# Interface replacements in a nanobody against a Capnocytophaga RelE/ParE family toxin

The target is a RelE/ParE family toxin from a type II toxin-antitoxin system of Capnocytophaga, and the sequence used may be one domain of it. The site consists of two helical stretches and the short loop between them.

Target sequence: MWDVRWSFEAESQYIDILSFWIEHNFSNTYSQKIMKAVEEAEETLSQNPYIAEEKEDCKNGIYFKYRKIVILRNFSLIYIVREAVEIVAFWDNRQDPQKLEI

Starting nanobody: QVQLVESGGGLVQAGGSLRLSCAASGSISGIVFVGWYRQAPGKQRELVAAIVPRGGAIYADSVKGRFTISRDNAKNTVYLQMNSLKPGDTAVYYCNLLARDNNRLQFYWGQGTQVTVSS

Backbone model:
């Protein structure tokens, strides 16, 4: 069993997305659906974090490796595997990708 | 375990005021979101007021200017001040929290408190 941890940035992004949909819909129903899907993803990663292929990208001359799971077709959960599974971003795929910070 | 207890409901005449309280107990490391919902007989539960993490308080159009949400972080308590009450405000009112419990974010609901506004 792997420990699954959220960076401060990733957790902040997650909370912002949950809050946005509550405000937008005046209902917590969709945010609860997002939370359930994230919980299922966390459980899956705790059992096998290698289910997603490792990817490499370069930003500002710095190379980094990451893995990605898509949540409800619209959100990306970005993580890396070290001594624990570290979730480093949670992103709405409809946002400008240039705003994603890892 | 986190438990929410609403209080302050009751019977009030139209034009009157009530203040609802929602006290959170248990091992809460932080409250991220707070909201008040209501459900009238035969209707769907609706969000009435919320405090969002970055934007302050938001209100449904039907209560804007009459209701005020607030929180006391020291007491882990959320309030809903309801002024100029109308018969249409009659409902069971529920508090709702998004909070960290044992390093996990979860939504919590109270059992509800009845508010009845007579004409």
């Amino acid at each position: 069993m792997w420990d699954v941890r959220w960076s401060f940035e990733a957790e902040s992004q997650y909370i912002d997305i949950l809050s946005f949909w509550i405000e937008h819909n005046f209902s917590n129903t969709y945010s609860q659906k997002i939370m359930k899907a994230v919980e299922e993803a966390e459980e899956t990663l705790s059992q096998n974090p290698y289910i997603a292929e490792e990817k490499e990208d370069c930003k500002n001359g710095i190379y980094f490796k990451y893995r990605k799971i898509v949540i409800l077709r619209n959100f990306s959960l970005i993580y890396i595997v070290r001594e624990a599974v570290e979730i480093v971003a949670f992103w709405d795929n409809r946002q400008d990708p240039q705003k994603l910070e890892i | 375990q986190v438990q929410l207890v609403e209080s302050g409901g009751g019977l009030v005449q139209a034009g009157g005021s009530l203040r609802l309280s929602c006290a959170a107990s248990g091992s809460i490391s932080g409250i991220v979101f707070v909201g008040w919902y209501r459900q009238a007989p035969g209707k769907q539960r609706e969000l009435v007021a919320a405090i969002v993490p970055r934007g302050g308080a938001i209100y449904a159009d039907s209560v804007k200017g009459r209701f005020t949400i607030s929180r006391d972080n020291a007491k882990n308590t959320v309030y809903l001040q309801m002024n100029s009450l109308k018969p249409g405000d009659t409902a069971v009112y529920y508090c709702n929290l998004l909070a960290r419990d044992n390093n996990r974010l979860q939504f919590y609901w109270g059992q509800g408190t009845q508010v009845t506004v007579s004409s």

Residues are numbered sequentially along each chain, not by an antibody scheme. The nanobody's binding loops CDR1 and CDR2 meet the target helix that carries Glu11 to Glu23. Its framework covers target Phe26 and Asn28, and CDR3 reaches both helices.

Structures and outcomes alike are computed rather than measured, each effect coming from a comparison of how predicted interfaces score. Every variant is made from, and compared with, the best design so far, called the template.

## CDR2 and CDR3 across the two helices

The replacement Val52→Leu in CDR2 scores above the starting design. Valine has no consistent contact with the target, whereas leucine just reaches target Glu23. The longer side chain may fill a little space beside the helix, although so light a contact explains the gain only in part. Leu52 enters the template.

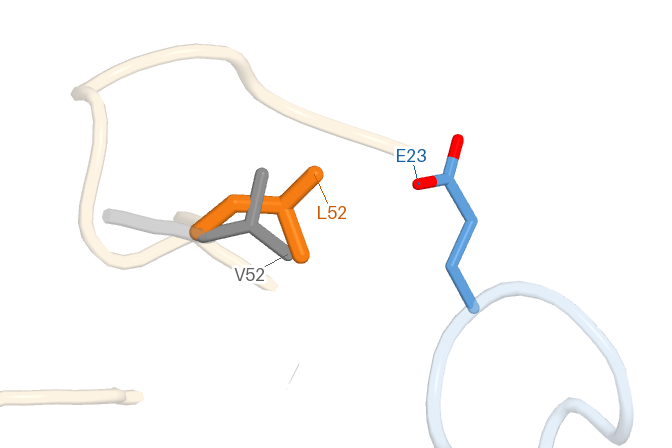
Val52→Leu beside target Glu23, with the old side chain in gray, the new one in orange and the target in blue. The close-ups each come from a single predicted structure, whose polar contacts are dashed; the text follows the consensus of the predictions, so the two can differ.

Pairing Ile58→Val in CDR2 with Phe107→Tyr in CDR3 weakens the modelled interaction. In the template, Ile58 rests on target Glu23 and Phe26, and Phe107 lies against target Ile22, Asn28, Gln32 and Met35. The variant cannot be placed reliably, so its contacts are unknown. Valine may cover too little surface, or the tyrosine hydroxyl may fit poorly. Neither is kept.

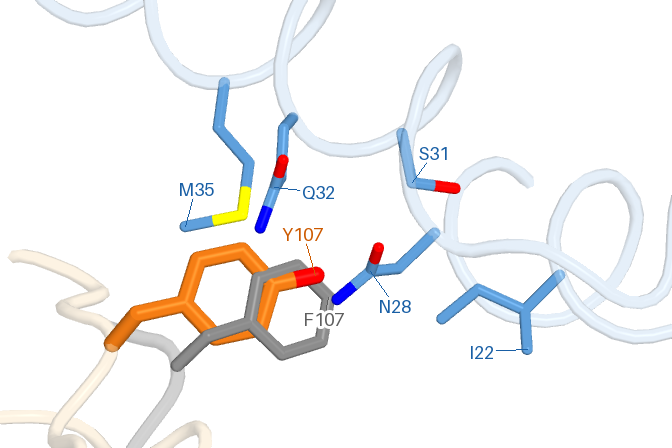
Phe107→Tyr among target Ile22, Asn28, Ser31, Gln32 and Met35.

With Asn96→Asp and Leu105→Ala, both in CDR3, computed binding goes down. Asn96 originally grazes target Asn28, while Leu105 covers target Tyr14 and Ile15; no dependable arrangement emerges for the variant. Alanine removes most of a hydrophobic side chain and aspartate brings a charge to the interface, so either could be responsible. The template stands.

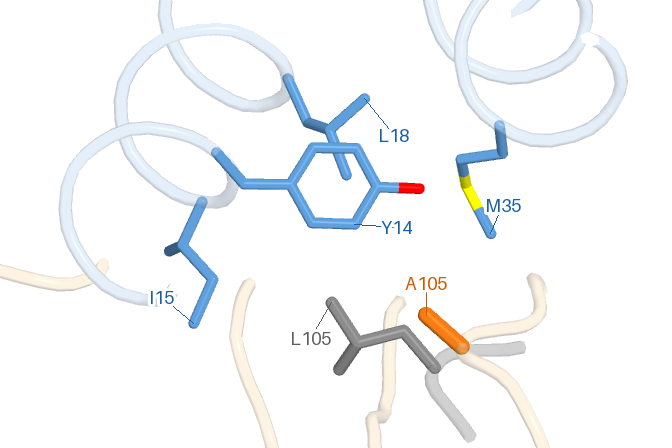
Leu105→Ala with target Tyr14, Ile15, Leu18 and Met35.

Asn103→Gly in CDR3 scores about level with the template. Neither residue has a lasting contact with the target, which fits the lack of effect. A backbone-to-backbone hydrogen bond appears between binder Leu47 and target Phe26 without evident benefit, and the replacement is not retained.

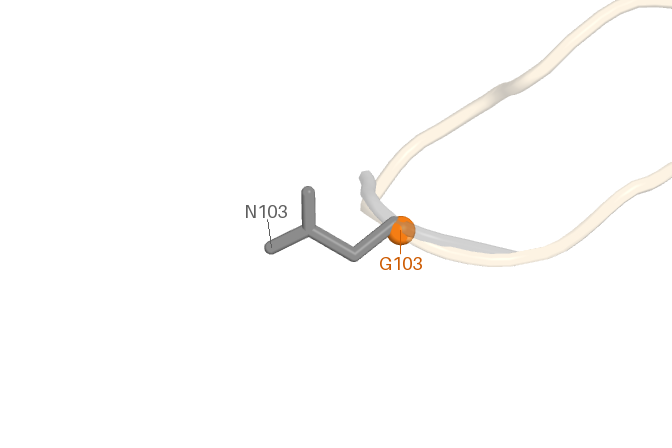
Asn103→Gly, with no target residue close enough to be drawn.

The combination of Tyr59→Pro in CDR2 and Phe107→Tyr is disfavored by the calculation. Tyr59 only brushes target Phe26, while Phe107 spans the helices, and the variant's position on the target is uncertain. Proline could distort the backbone next to binder Ile58. Tyr107 is common to this variant and an earlier disfavored one, which casts suspicion on it without isolating it. The pair is discarded.

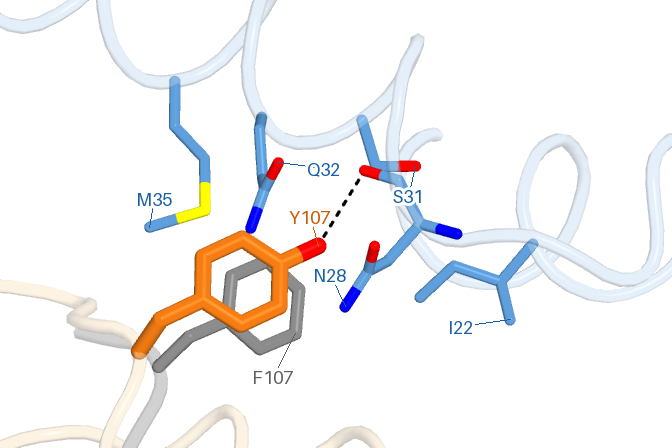
Phe107→Tyr in this variant, with target Ile22, Asn28, Ser31, Gln32 and Met35.

Phe107→Leu, made alone, scores below the template. Leucine keeps the packing on target Gln32 and Met35 but loses that on Ile22 and Asn28. Binder Tyr37 gains a hydrogen bond to the backbone of target Asn28, and binder Trp109 settles against the same residue, yet these do not make up the difference. The broad phenyl ring appears to bridge the helices better than a smaller aliphatic group, and Phe107 stays.

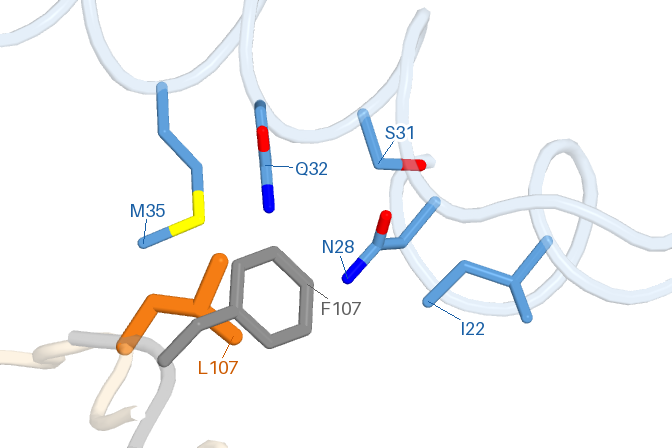
Phe107→Leu facing target Ile22, Asn28, Ser31, Gln32 and Met35.

When Ile58→Phe accompanies Asn96→His, the modelled interaction gets much weaker. Rings now replace the side chain that lies on target Glu23 and Phe26 and the small amide near target Asn28. Crowding on either side of the target loop is plausible, but the predicted complex is too uncertain to confirm it. Neither replacement is adopted.

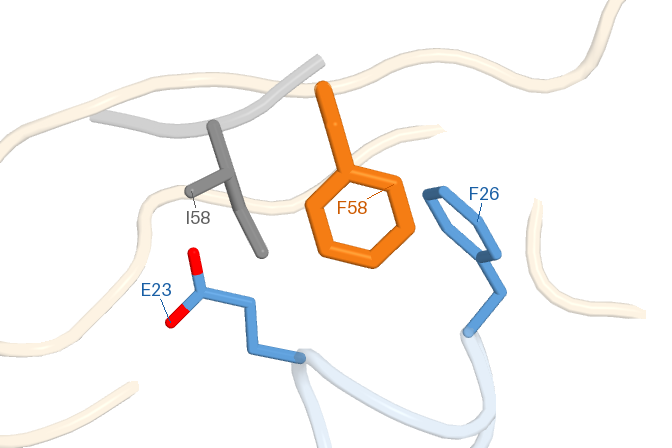
Ile58→Phe next to target Glu23 and Phe26.

## The helix face from Glu11 to Ile22

A variant carrying Phe33→Pro in CDR1 and Phe107→Arg is strongly disfavored. Both phenylalanines contact target Ile22 in the template, and the variant has no well-defined placement. Removing both rings probably uncovers this hydrophobic residue, while proline also restricts the backbone and arginine adds charge to a partly nonpolar patch. These effects cannot be separated, and the template is unchanged.

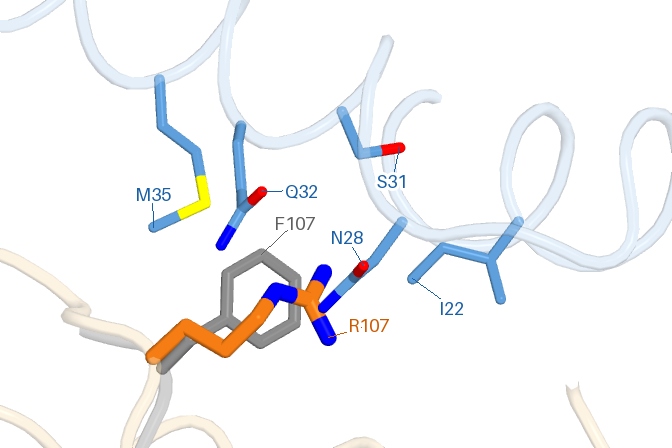
Phe107→Arg, laid onto the earlier design's pose, with target Ile22, Asn28, Ser31, Gln32 and Met35.

Arg100→Ser in CDR3 sends computed binding sharply down. Arginine forms a salt bridge with target Glu11, and the serine variant no longer docks convincingly. Serine has neither the reach nor the charge for that pairing. Because this is the only replacement, the result suggests that the salt bridge is an important anchor, and Arg100 is retained.

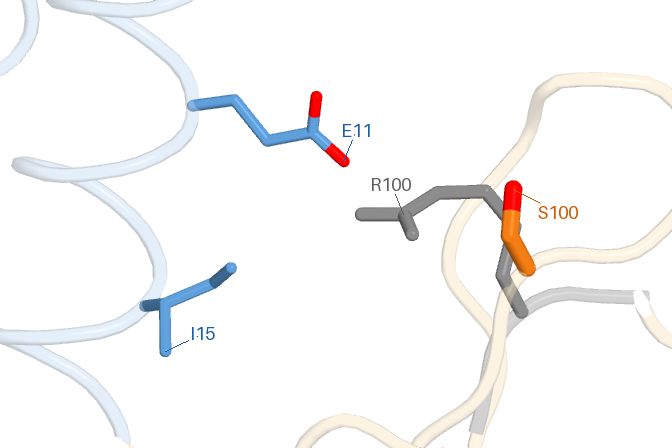
Arg100→Ser near target Glu11 and Ile15.

Together, Phe33→Leu in CDR1 and Pro53→Ser in CDR2 score far above the template. Position 33 moves its packing from target Ile22 to Leu18 and Ser19. Where Pro53 lies against target Ile15 and Ser19, Ser53 hydrogen-bonds to Asp16 and Ser19 and also bonds to Ser19 through its backbone. Binder Tyr37 gains a hydrogen bond to the backbone of target Asn28.

Serine offers a hydroxyl and a backbone NH, both absent from proline, which should suit this polar part of the helix. The smaller Leu33 may help the loops settle, but credit cannot be divided between the replacements. Both join Leu52 in the template.

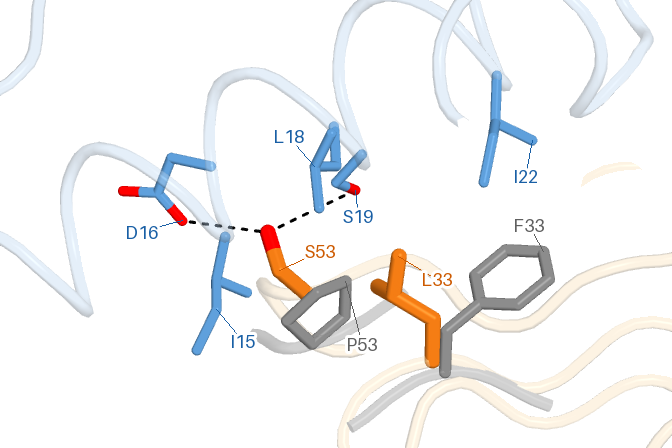
Pro53→Ser and Phe33→Leu with target Ile15, Asp16, Leu18, Ser19 and Ile22.

## The acidic residues around the site

Gln106→Arg in CDR3 leaves computed binding essentially unchanged. Glutamine skims target Met35; arginine does the same and also approaches Glu39, without forming a salt bridge. Binder Trp109 gains a hydrogen bond to target Gln32. Position 106 seems too peripheral for the charge to matter, and the template keeps glutamine.

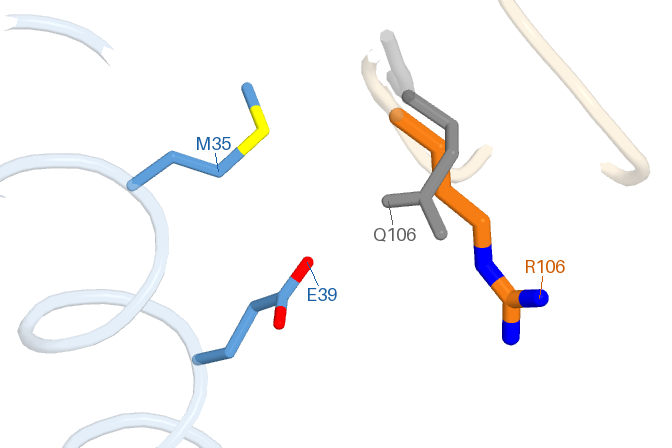
Gln106→Arg beside target Met35 and Glu39.

With Val32→Ile in CDR1 and Arg54→Gly in CDR2, the modelled interaction is about as strong as before. Isoleucine contacts target Ile15 as valine does, while glycine gives up the salt bridge to target Asp16. Binder Trp109 gains packing on target Asn28 and a hydrogen bond to Gln32. Either the salt bridge contributes little or the other changes offset its loss. The pair is not carried forward.

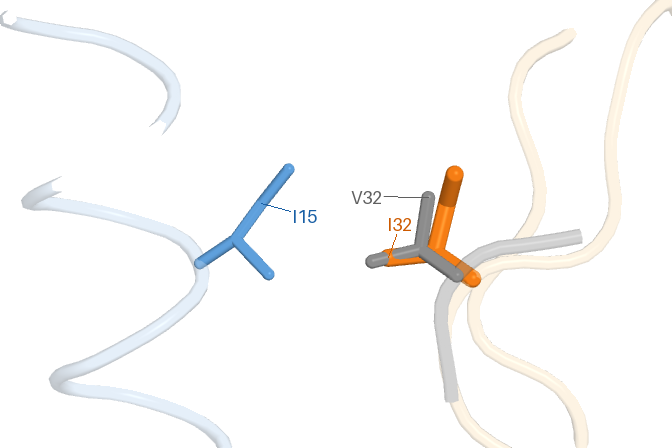
Val32→Ile against target Ile15.

Gly56→Arg in CDR2 is neither favored nor disfavored by the calculation. Glycine makes no regular contact, whereas arginine forms a salt bridge with target Glu23. The cost of ordering a long side chain and displacing water from the charges may cancel the attraction. Gly56 stays.

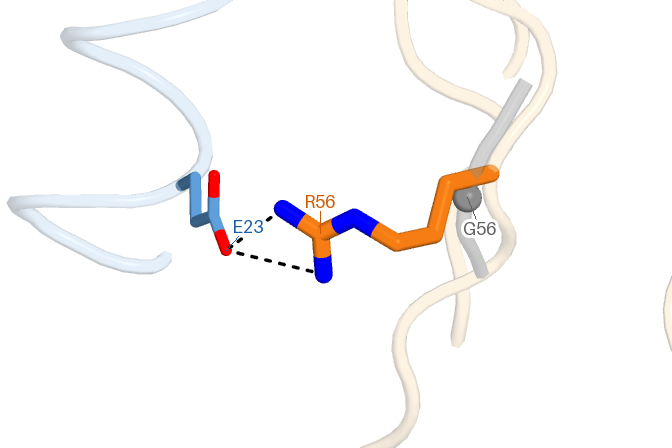
Gly56→Arg beside target Glu23.

Asn103→Gly, now made in the template containing Leu33 and Ser53, again scores about the same. Asparagine has no stable partner, and glycine comes only fleetingly or lightly against target Glu11. This side chain appears dispensable in both backgrounds, but removing it offers no advantage and the template is left as it is.

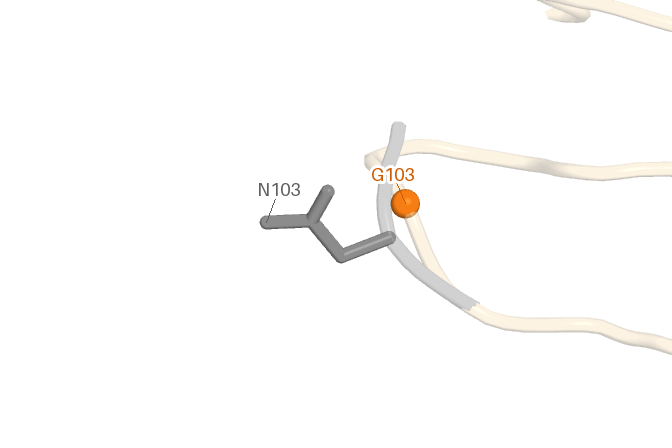
Asn103→Gly in this template, with no target residue near enough to show.

Combining Asn96→Leu with Arg100→Tyr in CDR3 makes the modelled interaction far weaker. The hydrogen bond from Asn96 to target Asn28 gives way to a marginal leucine contact, and the salt bridge to target Glu11 becomes a tyrosine hydrogen bond. Elsewhere, binder Leu33 shifts from target Leu18 to Ile22, Ser53 loses its bond to target Asp16, and Leu105 leaves target Ile15.

The fit thus seems to change along the helix. Loss of the charge at position 100 would agree with the Arg100→Ser result, although Leu96 may also contribute. Both replacements are dropped.

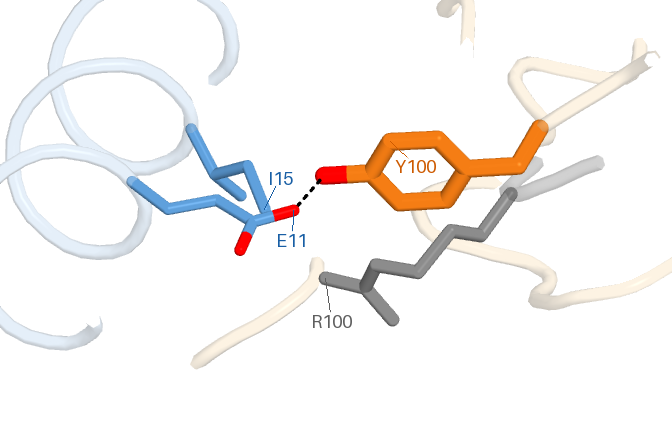
Arg100→Tyr near target Glu11 and Ile15.

After Arg54→Lys in CDR2, computed binding holds steady. Lysine preserves the salt bridge with target Asp16, as expected for another long, positively charged side chain. Given the similar outcome of the variant containing Gly54, this position appears tolerant. Arg54 remains.

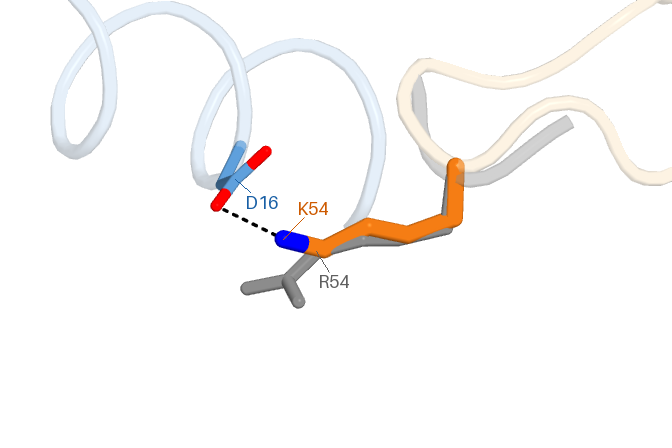
Arg54→Lys beside target Asp16.

## The interface as a whole

The best design carries Phe33→Leu, Val52→Leu and Pro53→Ser. It scores far above the starting nanobody, and its interface is predicted with confidence.

Best design: QVQLVESGGGLVQAGGSLRLSCAASGSISGIVLVGWYRQAPGKQRELVAAILSRGGAIYADSVKGRFTISRDNAKNTVYLQMNSLKPGDTAVYYCNLLARDNNRLQFYWGQGTQVTVSS

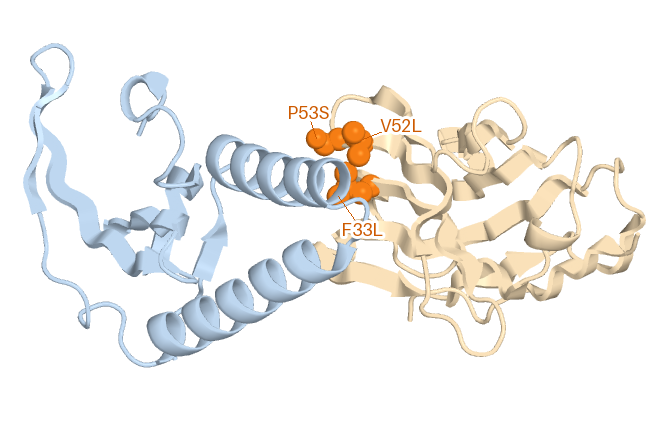
The whole final complex, with the target in pale blue, the binder in pale orange and the side chains that differ from the start as orange spheres.

The predictions favor a binder that combines hydrophobic cover of the helices with well-placed polar groups. Single replacements give the clearest evidence, supporting a long, positive side chain at binder position 100 opposite target Glu11, phenylalanine at 107 between target Ile22 and Met35, and leucine over valine at 52 beside target Glu23. Leu33 on target Leu18 and Ser19, and a small hydrogen-bonding Ser53 at target Asp16 and Ser19, are strongly favored as a pair.

Evidence from paired replacements, which is less certain, supports keeping binder Ile58 on target Phe26, Leu105 on target Tyr14 and Ile15, and the small neutral Asn96 at target Asn28. Framework Tyr37, Leu47 and Ala60 and CDR3 Leu98 also contact the target but are untested.

The calculation argues against removing the charge at binder position 100 or shrinking the ring at 107 and, more tentatively, against proline at 33 or 59 and bulky rings at 58 or 96. Positions 32, 54 and 103 tolerate the replacements tried, and extra arginines at 56 or 106 bring no predicted gain. Positive charge appears to matter chiefly where it meets target Glu11.